Q: A phenylalanine sits at the end of a largely hydrophobic stretch of helix in our target, a bacterial STAS/SEC14 domain-containing protein. How does this 63-residue minibinder meet it?

Target: MERARFVTHKGKQIFVLDCQEIETAELLSLIDECARNVRVQPENSVLTLTIAGGTTFDSETVSKLKELTKGNAPHVKAAAVVGITGLYKVILSAVSMFSRRRFYMFDTLEEAKDFLANY

Starting binder: NEEDEEDREFDRYLRLATRLYRELVEQAGPSRMTPEILARVVARVLRILAEARDDEDALRRLQ

Modelled complex:
Amino acid sequence: MERARFVTHKGKQIFVLDCQEIETAELLSLIDECARNVRVQPENSVLTLTIAGGTTFDSETVSKLKELTKGNAPHVKAAAVVGITGLYKVILSAVSMFSRRRFYMFDTLEEAKDFLANY
Amino acid sequence: NEEDEEDREFDRYLRLATRLYRELVEQAGPSRMTPEILARVVARVLRILAEARDDEDALRRLQ
């Protein structure tokens, strides 16, 4: 199953990035795939939904995620995250603070998809 | 330039936040970690970052 894909929910296109049970090497590749899909979209047009995993991050991964978020920002209309906890929540808080980019956190996929569809 | 300075500030903030997190996980006992304890660790990291005047003050707050 593809980890990075567009899905339709209540008539809206949502870009899903599924990071569940992902290994670090695959995550680095997935980050590149995310950039390729998002950055070709019109300015301020993409609704993104990230499904956070329980994998550990190293400094290379965090650095790539920072660059990804910065480069994607002009294209993203709204960003939702499901399942963020522990160190990942600390990392997301730092990204939000410095990028001035809001990440909306939800407990369930359906809540996140409904939020994005009505954004 | 401003963009390079923002990147350096972000990197510094993230390094500090990660260090606080790891120190507090170690203090709590990583082999005894529960979701509840982890939530408290995260909350304390974020509180220290909000209240500290600088990195040295943040590290003092661990003690």

A: That residue, Phe98, lies against Glu9, Phe10 and Tyr13 of the binder's first helix. The binder's second helix covers target Gly86, Lys89 and Val90. Every structure, gain and loss described here is computed, not measured.

Q: Each round mutates the best design so far. The first pairs Y21M with L46T. Binder Tyr21 rests on target Gly86 and Leu87, hydrogen-bonding to the latter's backbone, while Leu46 grazes target Ser93. True or false: the pair would boost predicted affinity.

A: False; predicted affinity falls sharply, and no reliable binding position emerges. Losing the ring and its hydrogen bond is a plausible cause, though L46T may contribute.

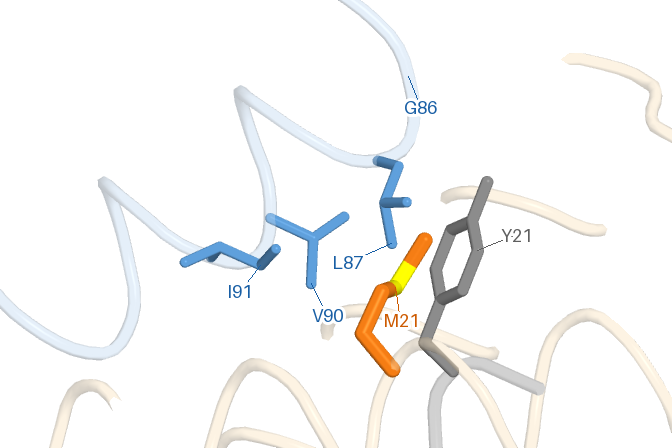
Y21M beside target Gly86, Leu87, Val90 and Ile91, with the old side chain gray, the new one orange and target residues blue. Each close-up shows one of several predicted models, with close polar atoms joined by dashes; the discussion ignores those that don't recur across predictions.

Q: Binder Tyr13 lies against target Ala94, Met97 and Phe98. Classify Y13L as affinity-enhancing, affinity-reducing or neutral.

A: Strongly affinity-reducing, by prediction. The binder has no dependable placement, probably because leucine cannot cover that hydrophobic patch as a broad ring does.

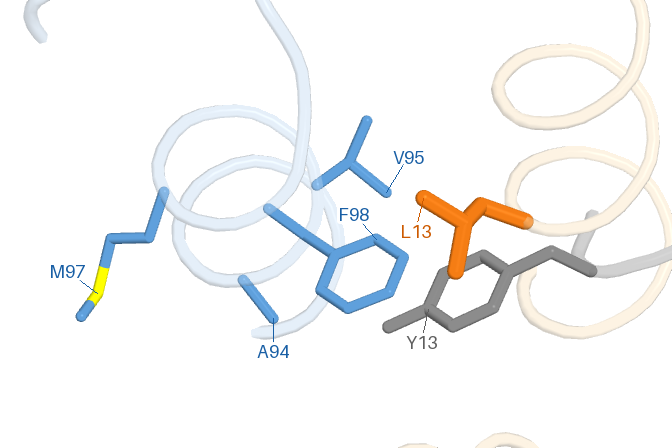
Y13L with target Ala94, Val95, Met97 and Phe98.

Q: D4E lengthens a binder residue with no lasting target contact, and Y21L replaces the ring over target Gly86 and Leu87. Tell me plainly whether this helps or harms binding.

A: It harms predicted binding badly, leaving the complex ill-defined. Hydrophobicity alone seems insufficient at position 21, although Y21L is not tested separately.

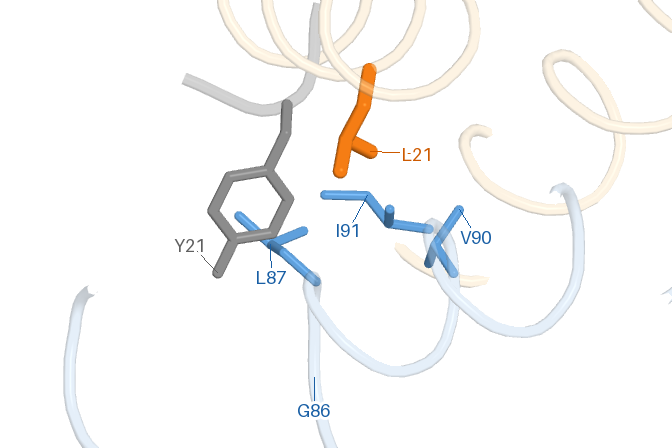
Y21L near target Gly86, Leu87, Val90 and Ile91.

Q: Y21K replaces the same tyrosine, and E6Q neutralizes a glutamate that brushes target Phe98. Evaluate the pair: better binder, worse or equivalent?

A: A far worse binder, as modelled, with no settled position. Lysine may be a poor match because it lacks the ring and brings charge to a nonpolar spot.

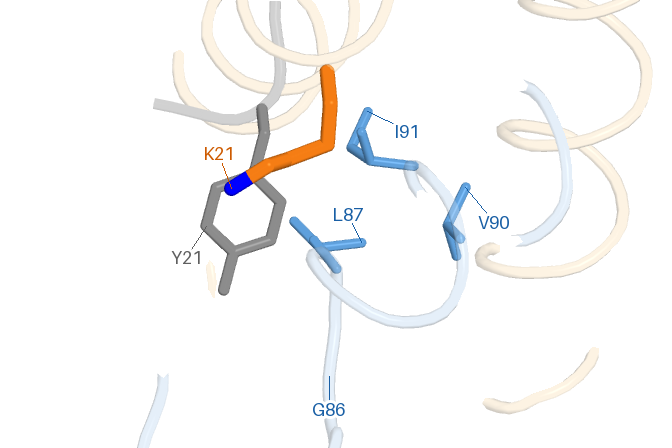
Y21K alongside target Gly86, Leu87, Val90 and Ile91.

Q: Still on the starting design, E6D shortens that glutamate, and L14I reshapes a first-helix residue touching target Val62 and Ile91. Which direction does binding move?

A: Upward, in the prediction, so both mutations carry forward. Binder Asp6 forms a salt bridge with target Lys66, while Ile14 keeps leucine's partners and adds target Ala94. The charge pairing, the snugger packing or both could be responsible.

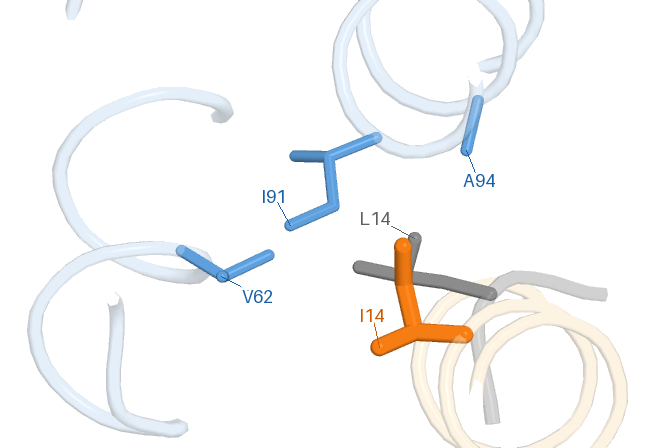
L14I among target Val62, Ile91 and Ala94.

Q: Val45, on the binder's second helix, sits against target Val90. Does the V45S variant still hold onto the target as well as before?

A: No, it is predicted to hold on far less well, and its placement becomes uncertain. This design may depend on valine's nonpolar contact, which small, polar serine would weaken.

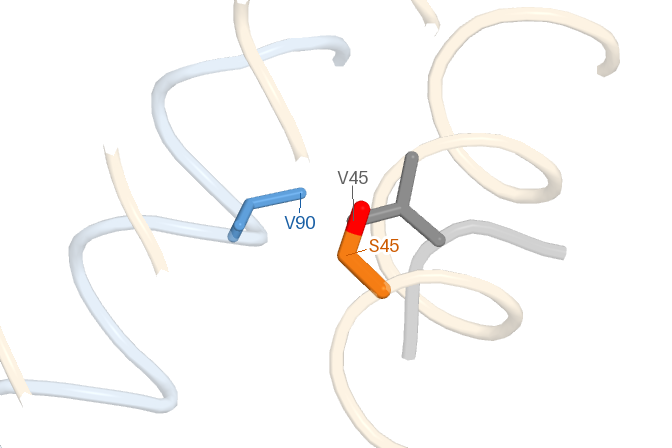
V45S near target Val90, with the variant overlaid on the earlier design's pose.

Q: Y21W enlarges the ring over target Gly86 and Leu87, and D11T changes a binder residue without a steady target partner. True or false: together they would raise affinity.

A: False; computed affinity goes down. Binder Trp21 keeps both packing partners but loses the backbone hydrogen bond, and Thr11 makes no lasting contact. An aromatic ring seems to preserve the docking without fully replacing tyrosine.

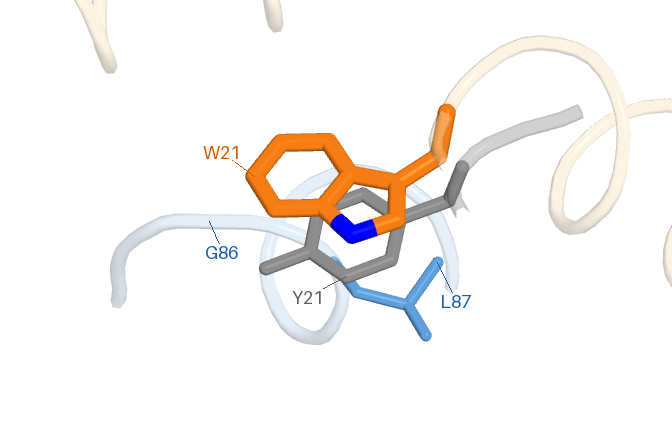
Y21W against target Gly86 and Leu87.

Q: Binder Ile14 touches target Val62, Ile91 and Ala94, while binder Val42 meets target Gly86, Lys89 and Val90. How would you classify I14E with V42L?

A: Severely affinity-reducing in the model, with no trustworthy arrangement of the chains. Burying a carboxylate among hydrophobic residues is usually costly, and leucine might crowd position 42. Either could be at fault.

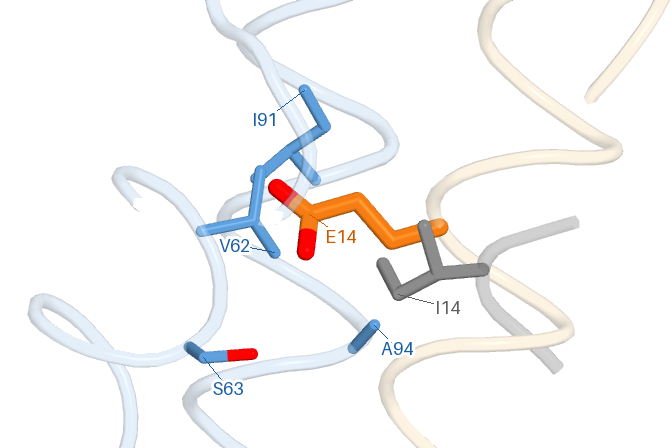
I14E overlaid on the earlier design's pose, with target Val62, Ser63, Ile91 and Ala94.

Q: Binder Phe10 spans target Val62, Lys66, Ala94, Val95 and Phe98, one helical turn from Ile14 and its hydrophobic contacts. Plainly, does F10V with I14M help or harm?

A: It greatly harms expected binding, and no clear complex emerges. Valine probably leaves much of the ring's space empty, while flexible methionine may fit less firmly than isoleucine.

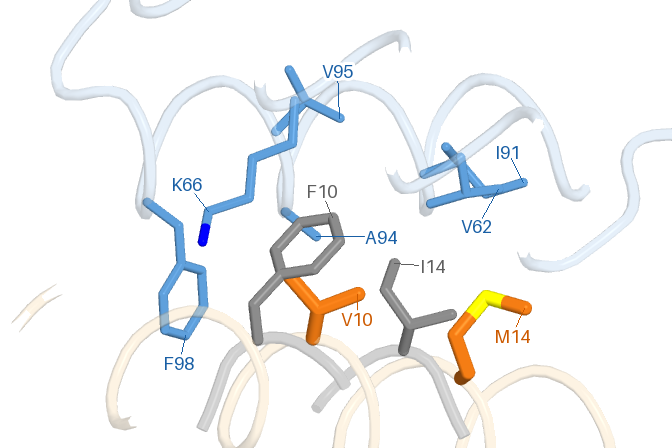
F10V and I14M overlaid on the earlier design's pose, with target Val62, Lys66, Ile91, Ala94, Val95 and Phe98.

Q: Binder Asp7 has a salt bridge to target Lys66, and Leu38, on the binder's second helix, skims target Thr85 and Gly86. Evaluate D7A with L38D: better, worse or equivalent?

A: A better binder by prediction, and now the best design so far. Ala7 only brushes target Lys66, but Asp38 hydrogen-bonds to the target backbone at Gly86, and binder Thr18 settles against target Leu87. Swapping a marginal nonpolar contact for a hydrogen bond may outweigh the lost bridge, though alanine could also help by stabilizing its helix.

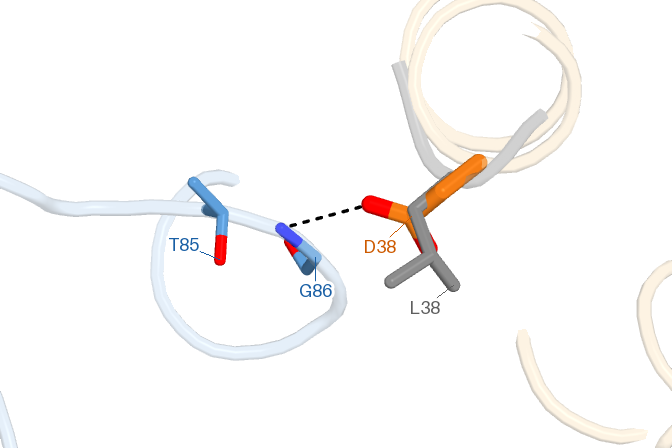
L38D beside target Thr85 and Gly86.

Q: In that design, binder Tyr21 rests on target Gly86 and Leu87, and Val45 on target Val90. Which way does binding move with Y21F and V45I?

A: Downward, as computed. Both new residues keep those partners, but binder Ile14 loses target Ala94. Isoleucine's extra bulk may nudge the helices. The missing hydroxyl's role is unclear, since tyrosine's earlier hydrogen bond is no longer evident even before this mutation.

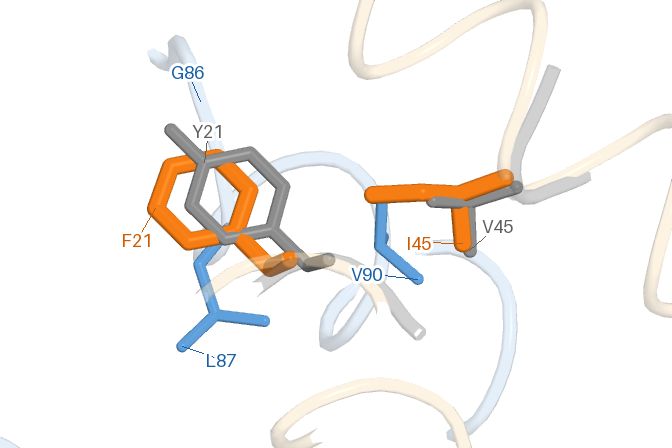
Y21F and V45I with target Gly86, Leu87 and Val90.

Q: V45M alone puts a longer side chain where valine meets target Val90. Does this variant hold on as well as the best design so far?

A: No, its predicted grip is much weaker. Met45 still reaches target Val90, but binder Val42 no longer does, suggesting that bulk here displaces a neighbor.

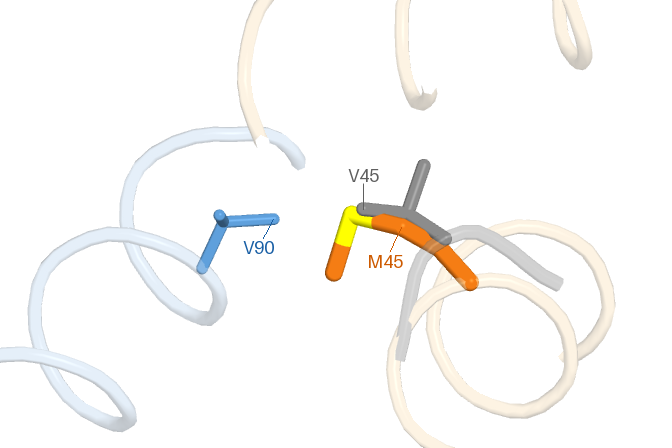
V45M next to target Val90.

Q: Y21V removes the ring from target Gly86 and Leu87, and T34S alters a binder loop residue with no regular target contact. True or false: affinity would rise.

A: False; modelled affinity drops steeply, and the binder finds no definite position. That matches every variant with a nonaromatic residue at 21, pointing to the ring, although each carries a second mutation.

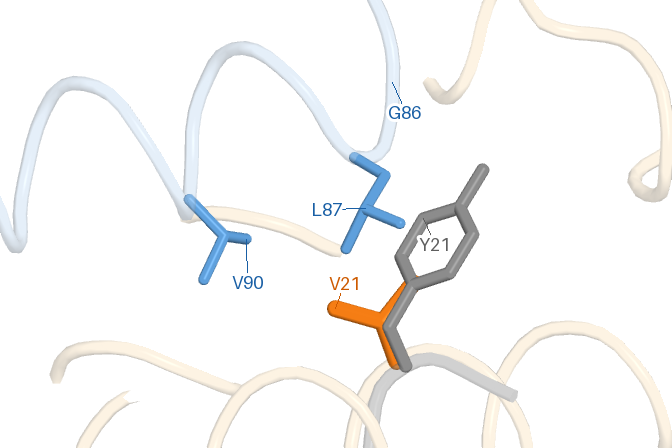
Y21V near target Gly86, Leu87 and Val90.

Q: Binder Asp6 pairs with target Lys66, and Glu9 leans on target Phe98. Is D6I with E9W enhancing, reducing or neutral?

A: Reducing, by a large predicted margin. Neither new side chain engages the target steadily. Binder Leu46 gains target Ser93, but Phe10 loses target Ala94, and Ile14 loses target Val62 and Ala94. Removing the acidic residues' contacts apparently loosens the hydrophobic packing nearby.

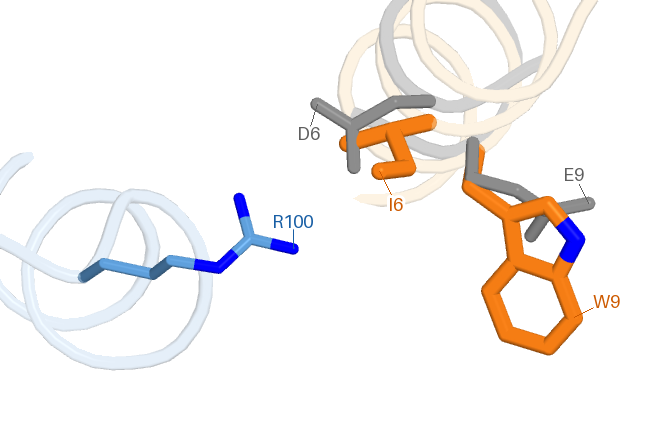
D6I and E9W near target Arg100, with the old binder overlaid on the new pose.

Q: Binder Tyr13 covers target Ala94, Met97 and Phe98, while Ala17, a turn along, just reaches target Val90. Tell me plainly: does Y13F with A17I help or harm?

A: It does substantial harm to predicted binding. Ile17 presses on target Val90, Ile91 and Ala94, Phe13 lacks the contact with target Met97, and the binder shifts. Target Lys66 trades binder Asp6 for Asp11. Binder Tyr21 and Leu46 gain target Val90 and Ser93 respectively, but Phe10 loses target Val62 and Ala94. Isoleucine may act as a wedge, or the hydroxyl may matter; these mixed contacts do not settle it.

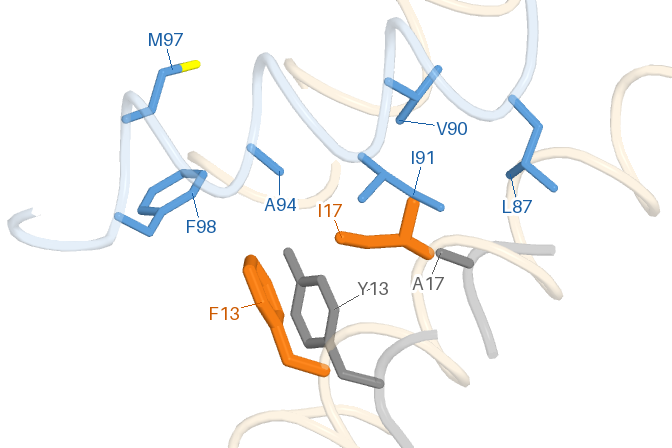
Y13F and A17I with target Leu87, Val90, Ile91, Ala94, Met97 and Phe98.

Q: Take V45S again, now on the design carrying D7A and L38D, where valine still touches target Val90. Better binder, worse or equivalent?

A: Better, the prediction says, and it is kept. Ser45 stays against target Val90 while the binder shifts. Binder Glu2 forms a salt bridge with target Arg100, Asp6 switches from target Lys66 to Arg101, and Glu9 meets target Ser99. Binder Phe10 gives up target Val62 and Ala94. Only D7A and L38D distinguish this from the earlier serine variant, so they presumably let the binder settle into a new position once valine is gone.

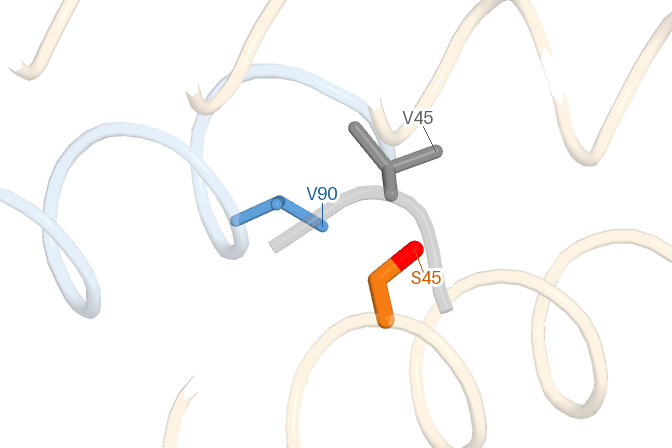
V45S beside target Val90.

Q: Which design comes out best overall?

A: That one, with E6D, D7A, L14I, L38D and V45S. It is predicted to bind far better than the start, through a confidently modelled interface.

Its sequence: NEEDEDAREFDRYIRLATRLYRELVEQAGPSRMTPEIDARVVARSLRILAEARDDEDALRRLQ

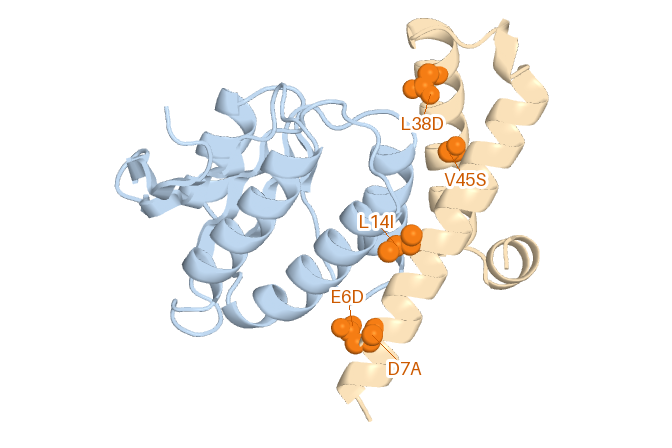
The final complex, with the target pale blue, the binder pale orange and side chains that differ from the start as orange spheres.

Q: So what does this target want from a binder?

A: The predictions favor a hydrophobic face on the binder's first helix: Phe10 against target Val95, Tyr13 against target Ala94 and Phe98, Ile14 against target Ile91, and an aromatic ring, preferably Tyr21, over target Gly86 and Leu87. Binder Leu49, Arg53 and Leu59 also surround target Phe98, though no mutation tests them.

Around target Val90, they favor compact binder residues: Ala17, Val42 and valine or serine at 45, with serine helping only alongside Ala7 and Asp38. At the rim, acidic binder residues at 2, 6 and 11 complement target Arg100, Arg101 and Lys66.

They disfavor losing the rings at binder positions 10, 13 and 21, placing charge at 14, adding bulk near target Val90, and making 6 and 9 hydrophobic. Of those warnings, only Y13L and V45M rest on single mutations; the others are inferred from pairs.